# Design review: a minibinder against a Colwellia DUF3718 protein

The target was a DUF3718 domain-containing protein from Colwellia, possibly a single domain of it. The site was a mostly helical surface of hydrophobic side chains interspersed with polar and charged ones.

Target sequence: MMRYKAAGIASIILLLITQSYSPKVMAYNMAQNICEYVAADDKRRFRSLLKAQRIKIRSIFDEITCNGKNILFFAAASNANDVGEMIIKKLPRKVLGELVDELIIASPTLGTIAKERAG

Starting binder, 63 residues in three helices: MREFLERELKISIKQYIELKKDMKEPILKVFKPFAEQILQKIKIKIQTILELLEIVEIIENNN

Computed backbone of the complex, before any changes:
Amino acid sequence: MMRYKAAGIASIILLLITQSYSPKVMAYNMAQNICEYVAADDKRRFRSLLKAQRIKIRSIFDEITCNGKNILFFAAASNANDVGEMIIKKLPRKVLGELVDELIIASPTLGTIAKERAG
Amino acid sequence: MREFLERELKISIKQYIELKKDMKEPILKVFKPFAEQILQKIKIKIQTILELLEIVEIIENNN
């Protein structure tokens, strides 16, 4: 009855050990999701992903591009005013001041918000 | 069993070392908390394999 069995234990071990961790692939997929949420002006999913993964908007701005643009200019190109405003609120005033003139051209709405915040 | 566990141990140690190196890359700097969670999961896997190897040793010595 009860040599049930090295086979059962081996199957459990195989399931545990064959669990694949591909951190770079998963991070790449999350970065793609960020770009998609910005393009769709999906503030809820954008905020949820950042919160779940404890990601700072400044890190995304500094390190990730969407179609060759940082996430603020990508939001501007996508007319994503809700996500764009959220991004502006998290960037330093000096950074905003440096980009206001270009941002107004890309999005008058986001450019105005950035100009007011920059002072 | 033993040989299988030892092979899986070597693979998991390689994965740990490679992830620690990869965490210097920009993509994983952005997702640092996520990468640290994966690193901890690999560490737990290594510890589990070591404990299973210890159990296998006990069984082999009792036969």

All structures and binding changes here were predicted by a computational model, not observed experimentally. Each variant was built on the best design so far. Residues belong to the binder unless labelled as the target's.

## The contacts around target Y21 to Y28

D22F/K41I replaced two charged residues: D22 in helix 1, which lay against target K24, and K41 in helix 3, which lay against target Y21. The variant was predicted to bind far less avidly than the starting design and was dropped. No reliable bound structure emerged. Removing an acid beside a lysine may have hurt, but the two mutations could not be judged separately.

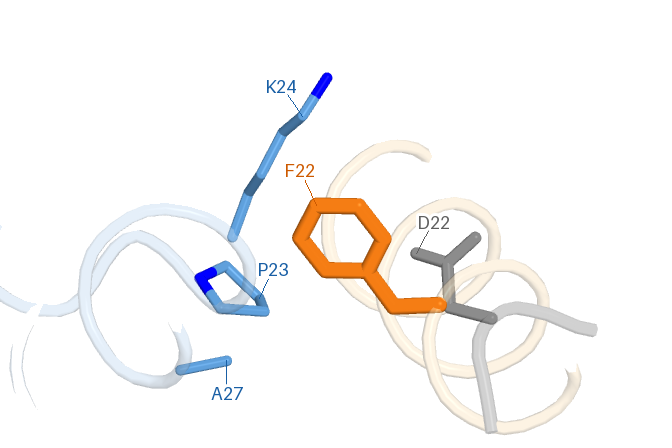
D22F near target P23, K24 and A27, with the old side chain gray, the new one orange and target residues blue. The close-ups each come from a single predicted structure, whose polar contacts are dashed; the description keeps to bonds found in a majority of the models.

E25D shortened the acid in the loop before helix 2, where E25 formed a salt bridge with target K24. Its computed affinity came out ahead of the starting design's, and the mutation was kept. D25 rested against target Y28 and hydrogen-bonded to it, while L28 gained contacts with target K24 and A27. With one methylene fewer, the acid may have let helix 2 settle closer to the target.

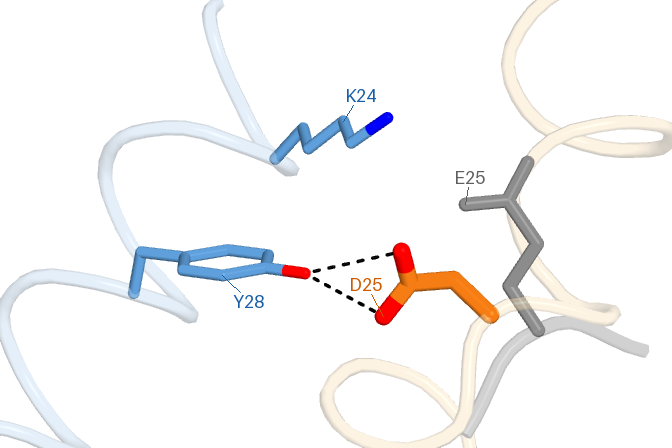
E25D beside target K24 and Y28.

D25R/F34I/K41L changed that new partner of target Y28, along with K41 beside target Y21 and F34, which covered target P23, M26 and M30 from helix 3. The model expected binding to fall sharply, and the variant was discarded. It could not be placed on the target with confidence. Either a positive charge near target K24 or the loss of a ring suited to proline and methionine packing could have contributed.

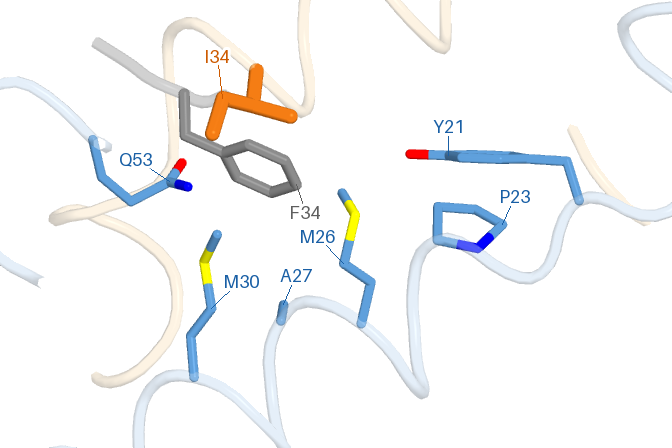
F34I among target Y21, P23, M26, M30 and Q53.

## The hydrophobic pocket and its flanks

F31Y added a hydroxyl to F31, which reached from the loop after helix 2 into a pocket formed by target A27, M30, A31, I34, Q53 and I55. Once it was in the sequence, predicted affinity was much lower, so phenylalanine stayed. The model gave no dependable complex. A buried hydroxyl must shed its water, and this largely nonpolar pocket probably offered too little in return.

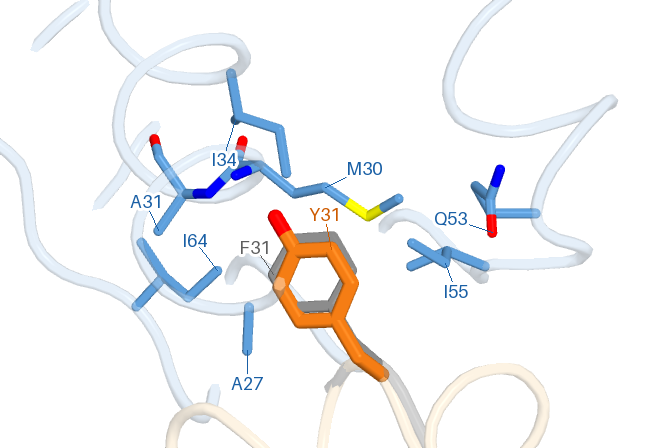
F31Y surrounded by target A27, M30, A31, I34 and I55.

L52Y enlarged a helix 3 residue that touched target I13. If it were made, binding would probably be about the same, according to the model, and it was not adopted. Y52 met target G8 instead, apparently trading one peripheral contact for another of similar worth.

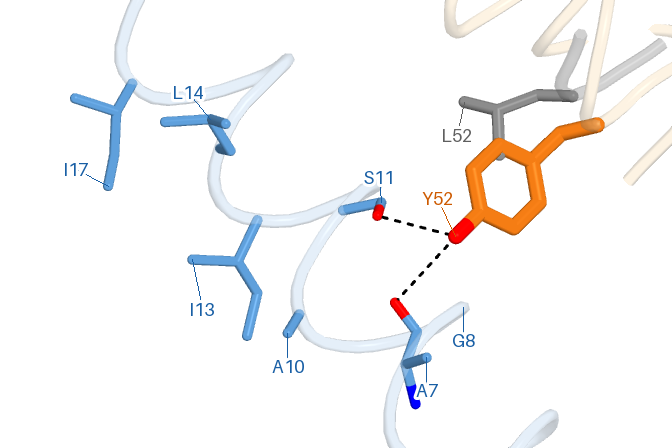
L52Y near target G8, I13, L14 and I17.

E8I/I27K/V30G altered E8, which grazed target I17, and two helix 2 residues: I27, against target A27 and Y28, and V30, against target S59, E63 and I64. The model rated the variant likely to bind far less avidly than the E25D design, which remained the best so far. No trustworthy binding mode was found. Helix 2 plausibly lost hydrophobic packing, and glycine may also have loosened the helix, though no mutation was isolated.

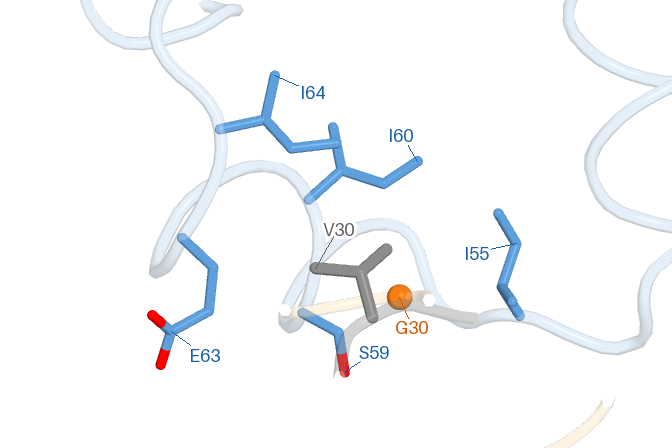
V30G overlaid on the earlier design's pose, with target I55, S59, I60, E63 and I64.

## Helix 3 and neighbouring helix 1

P33H/K41Q changed P33, next to target R54 at the start of helix 3, and K41, next to target Y21. Set against the best design so far, its modelled affinity came out ahead, and both mutations were carried forward. H33 touched target Q53 as well as R54, whereas Q41 had no lasting contact and I42 left target Y21. Histidine's longer reach may have outweighed those losses, but the gain belonged to the pair.

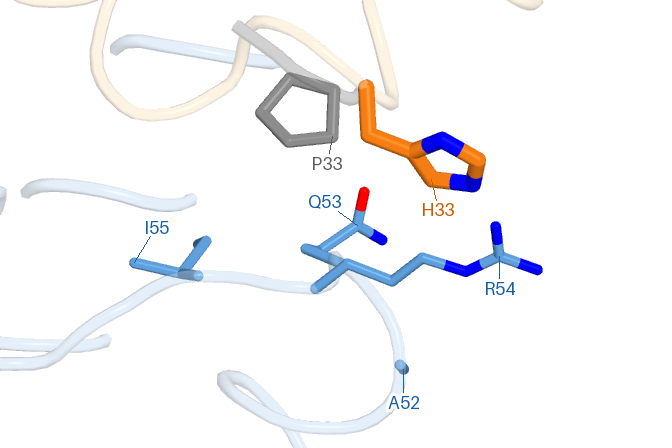
P33H beside target A52, Q53, R54 and I55.

I38L/K45F/T48F ran along helix 3, where the old residues touched target P23, L16 and I12, respectively. Binding was expected to fall steeply, and none of the three was kept. The complex was too uncertain to show new contacts. Two added rings may have crowded this face, although the change at position 38 could also have mattered.

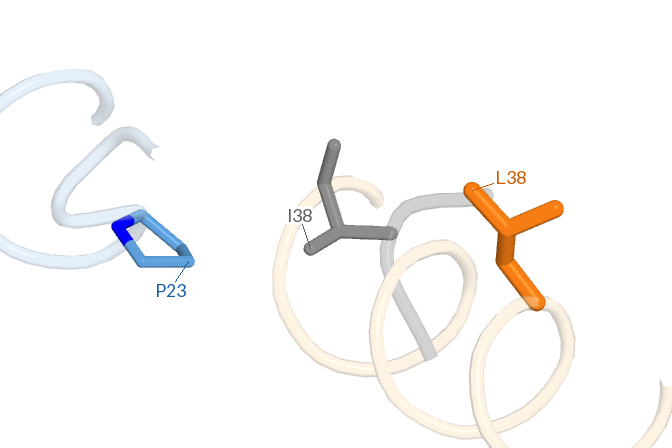
I38L superimposed on the earlier design's pose, next to target P23.

L5Y/Q37K/L52Y involved L5 in helix 1 and Q37 in helix 3, neither in regular contact with the target, and L52, which by now only brushed target I12. With these in the sequence, predicted affinity was essentially unchanged, and the variant was set aside. Y5 grazed target I12 and L15, while K37 and Y52 found no consistent partner, suggesting that all three lay outside the main interface.

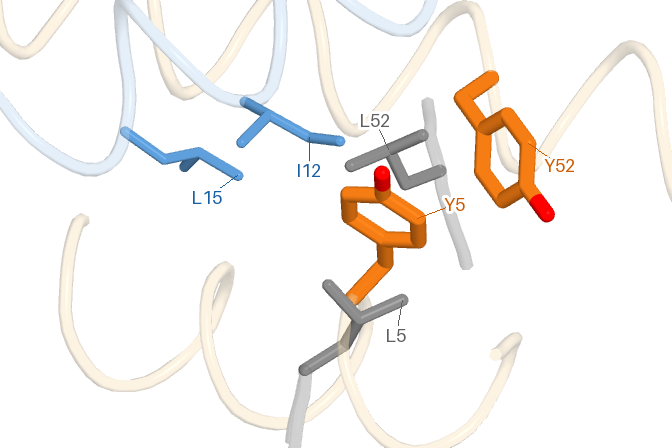
L5Y and L52Y with target I12 and L15.

## Helix 2 and its adjoining loops

F31Y was tried again, now alongside H33 and Q41, with F31 still among target A27, M30, A31, I34, Q53 and I55. The model indicated that binding would probably be severely compromised, and F31 was retained. Again no convincing complex formed, so the changes in helix 3 had apparently not made the hydroxyl easier to accommodate.

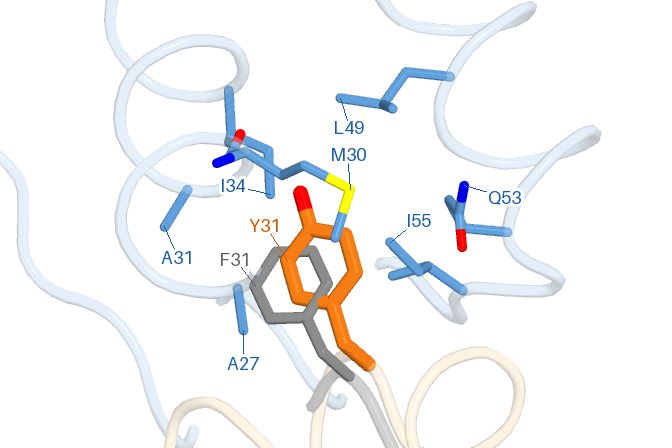
F31Y among target A27, M30, A31, I34, L49 and I55.

P26A replaced the proline at the start of helix 2, which leaned on target E63. The variant was predicted to bind less avidly than the best design so far and was dropped. A26 only skimmed target E63, although I27 gained a contact with target I64. Proline may have served both as packing surface and as a rigid start for the helix.

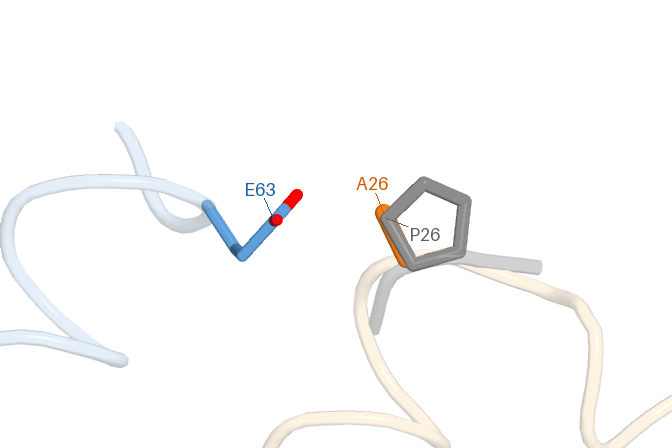
P26A next to target E63.

L19W/V30F/K45V changed L19 in helix 1, on target P23; V30, among target I55, E63 and I64; and K45, on target L16. Its computed affinity came out far behind, and it was not kept. The model could not settle on a bound arrangement. Large rings may have overfilled spaces that suited leucine and valine, but the responsible mutation remained unknown.

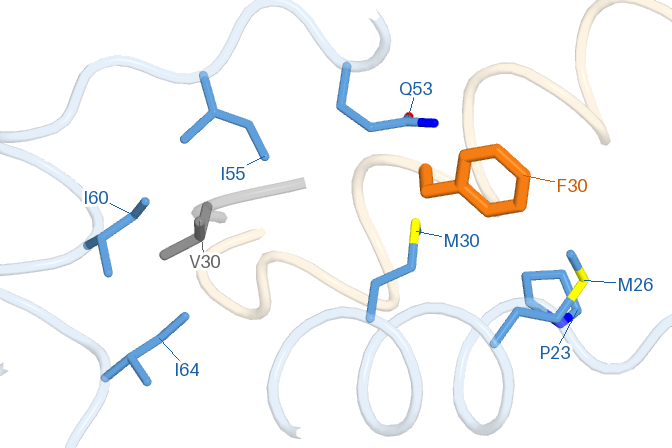
V30F laid onto the earlier design's pose, with target M26, M30, I55, I60 and I64.

D25L/I27V/F31Y changed three close neighbours. D25 had a salt bridge to target K24 and a hydrogen bond to target Y28, I27 touched target A27, Y28 and A31, and F31 occupied the pocket. The model expected binding to fall a long way, and the variant was discarded.

L25 merely lay against target K24, V27 no longer reached target A31, and L28 lost target K24, while V30 gained target I60. Y31 hydrogen-bonded to the backbone of target M30 but lost target A27. Since F31Y alone had fared so poorly, it may have been enough to explain the result, leaving the cost of the other two unclear.

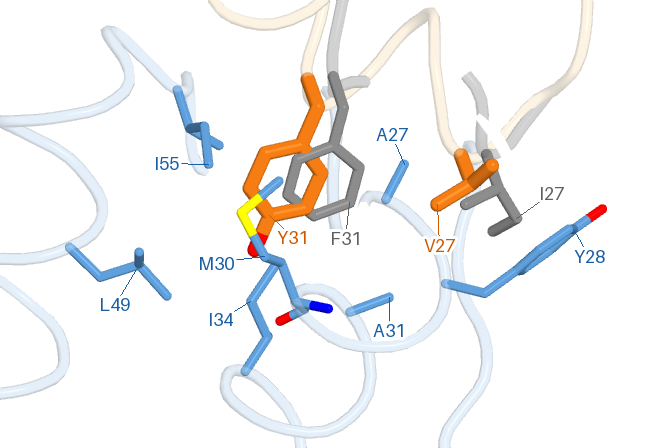
F31Y and I27V with target A27, Y28, M30, A31, I34 and I55.

L5Y/L28F/I38N changed L5, which had no stable partner; L28, against target K24 and A27; and I38, against target P23. Once these were in the sequence, predicted affinity was higher, and the variant became the best design so far.

Y5 stayed out of steady contact, F28 kept leucine's partners, and N38 kept target P23 while adding a hydrogen bond to target Y21. D22 and D25 gained packing against target K24, K29 reached target E63, and F31 lost target Q53. The new hydrogen bond and the broader ring were both plausible contributors, but neither mutation was tried alone.

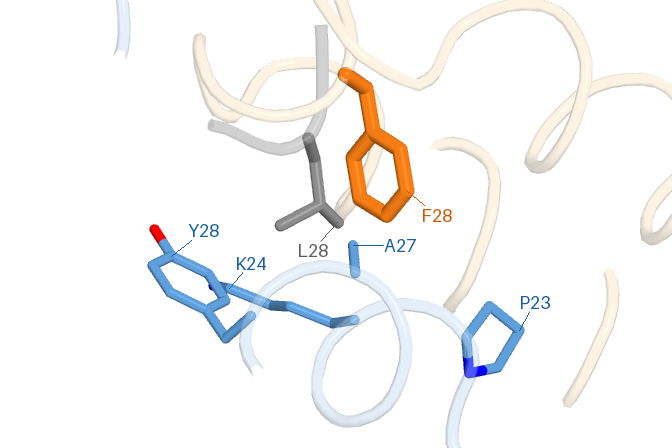
L28F beside target P23, K24, A27 and Y28.

Y5L/D25E/F28L restored three starting residues while keeping N38. Y5 had no regular contact, D25 engaged target K24 and Y28, and F28 covered target K24 and A27. If these were made, modelled binding would probably be compromised, so they were not adopted.

The binder shifted on the target. E25 kept the salt bridge but lost target Y28, L28 only brushed target P23 and A27, and L5 grazed target L16. K29 lost its salt bridge to target E63 and V30 left target I55, while P26 met target E63 and both K45 and I49 met target L16. The result fitted the earlier preference for aspartate at position 25, although losing the F28 ring may have added to the cost.

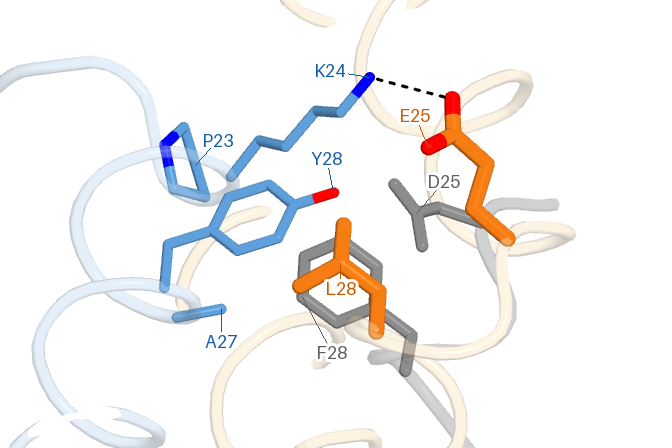
D25E and F28L with target P23, K24, A27 and Y28.

## The edge facing the target's N-terminal region

F4M/L52Y replaced F4 in helix 1, which touched target L15, and L52, which no longer had a consistent partner. The variant was predicted to bind about as well as the best design so far and was not taken up. Neither M4 nor Y52 held a contact, suggesting that this end of the binder contributed little.

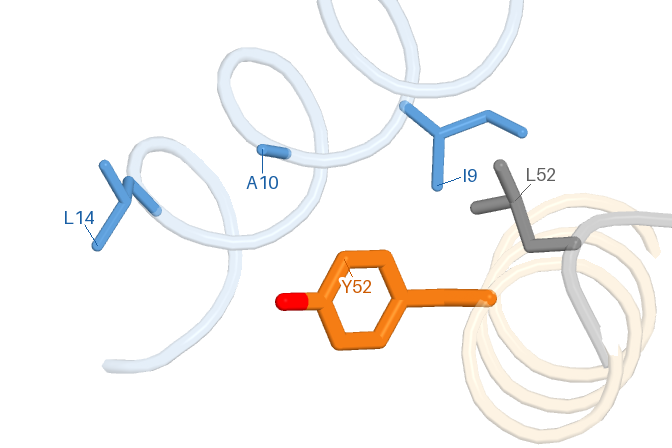
L52Y near target I9, A10 and L14.

F4M alone removed the same ring from target L15 while leaving L52 in place. Its computed affinity came out about even, and F4 stayed. M4 made no lasting contact, but E8 met target L15 and K45 hydrogen-bonded to target T18. Either the ring mattered little or these contacts made up for it.

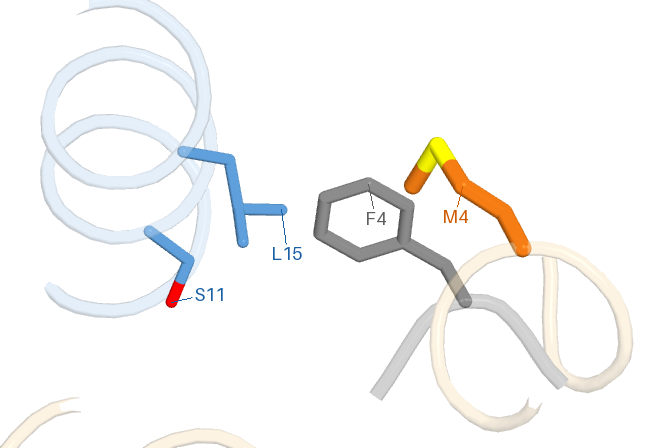
F4M near target S11 and L15.

## The pocket at target M30 and I34

F31W put a larger ring where F31 sat among target A27, M30, A31, I34 and I55. The model expected binding to fall sharply, and the mutation was rejected. W31 kept those partners, added target L49 and Q53, and hydrogen-bonded to the backbone of target A27. The contacts therefore did not explain the loss, though strain from fitting the bulkier indole was one possibility.

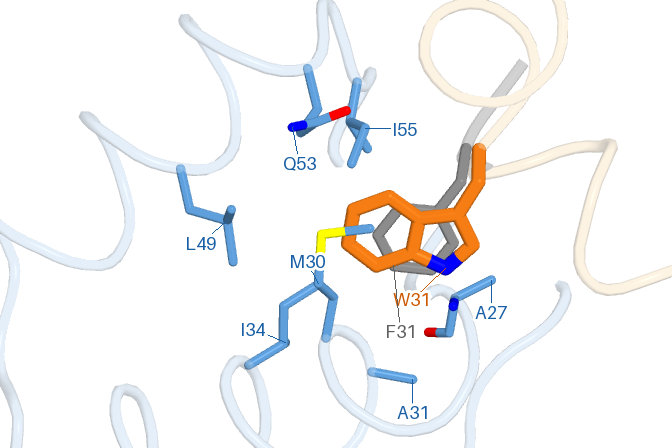
F31W among target A27, M30, A31, I34, L49, Q53 and I55.

## The interface as a whole

The best design overall carried L5Y/E25D/L28F/P33H/I38N/K41Q and was predicted to bind far better than the start, with a confidently modelled interface.

Final sequence: MREFYERELKISIKQYIELKKDMKDPIFKVFKHFAEQNLQQIKIKIQTILELLEIVEIIENNN

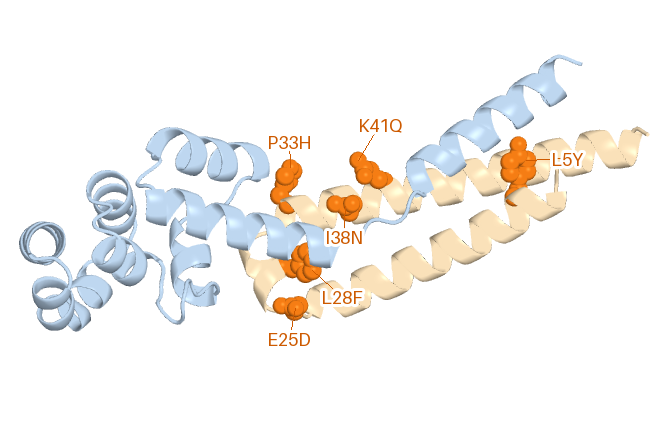
The final complex, with the target pale blue, the binder pale orange and side chains that differ from the start as orange spheres.

The predictions favored an interface centred on helix 2, its loops and the start of helix 3. The clearest preferences came from single mutations: phenylalanine over tyrosine or tryptophan at position 31, aspartate over glutamate at 25 beside target K24 and Y28, and proline over alanine at 26.

Combined mutations gave less direct support for hydrophobic I27, a compact V30 near target I55 and I64, and aromatic F34 over target P23, M26 and M30. F28 against target K24 and A27, H33 beside target Q53 and R54, and N38 as a hydrogen-bond partner for target Y21 each arrived in a favored combination.

The models were largely indifferent to the mutations tried at positions 4 and 52. They disfavored enlarging F31, even when that added contacts, as well as combinations that removed the acids near target K24, put glycine or phenylalanine at 30, or loaded the middle of helix 3 with aromatic rings.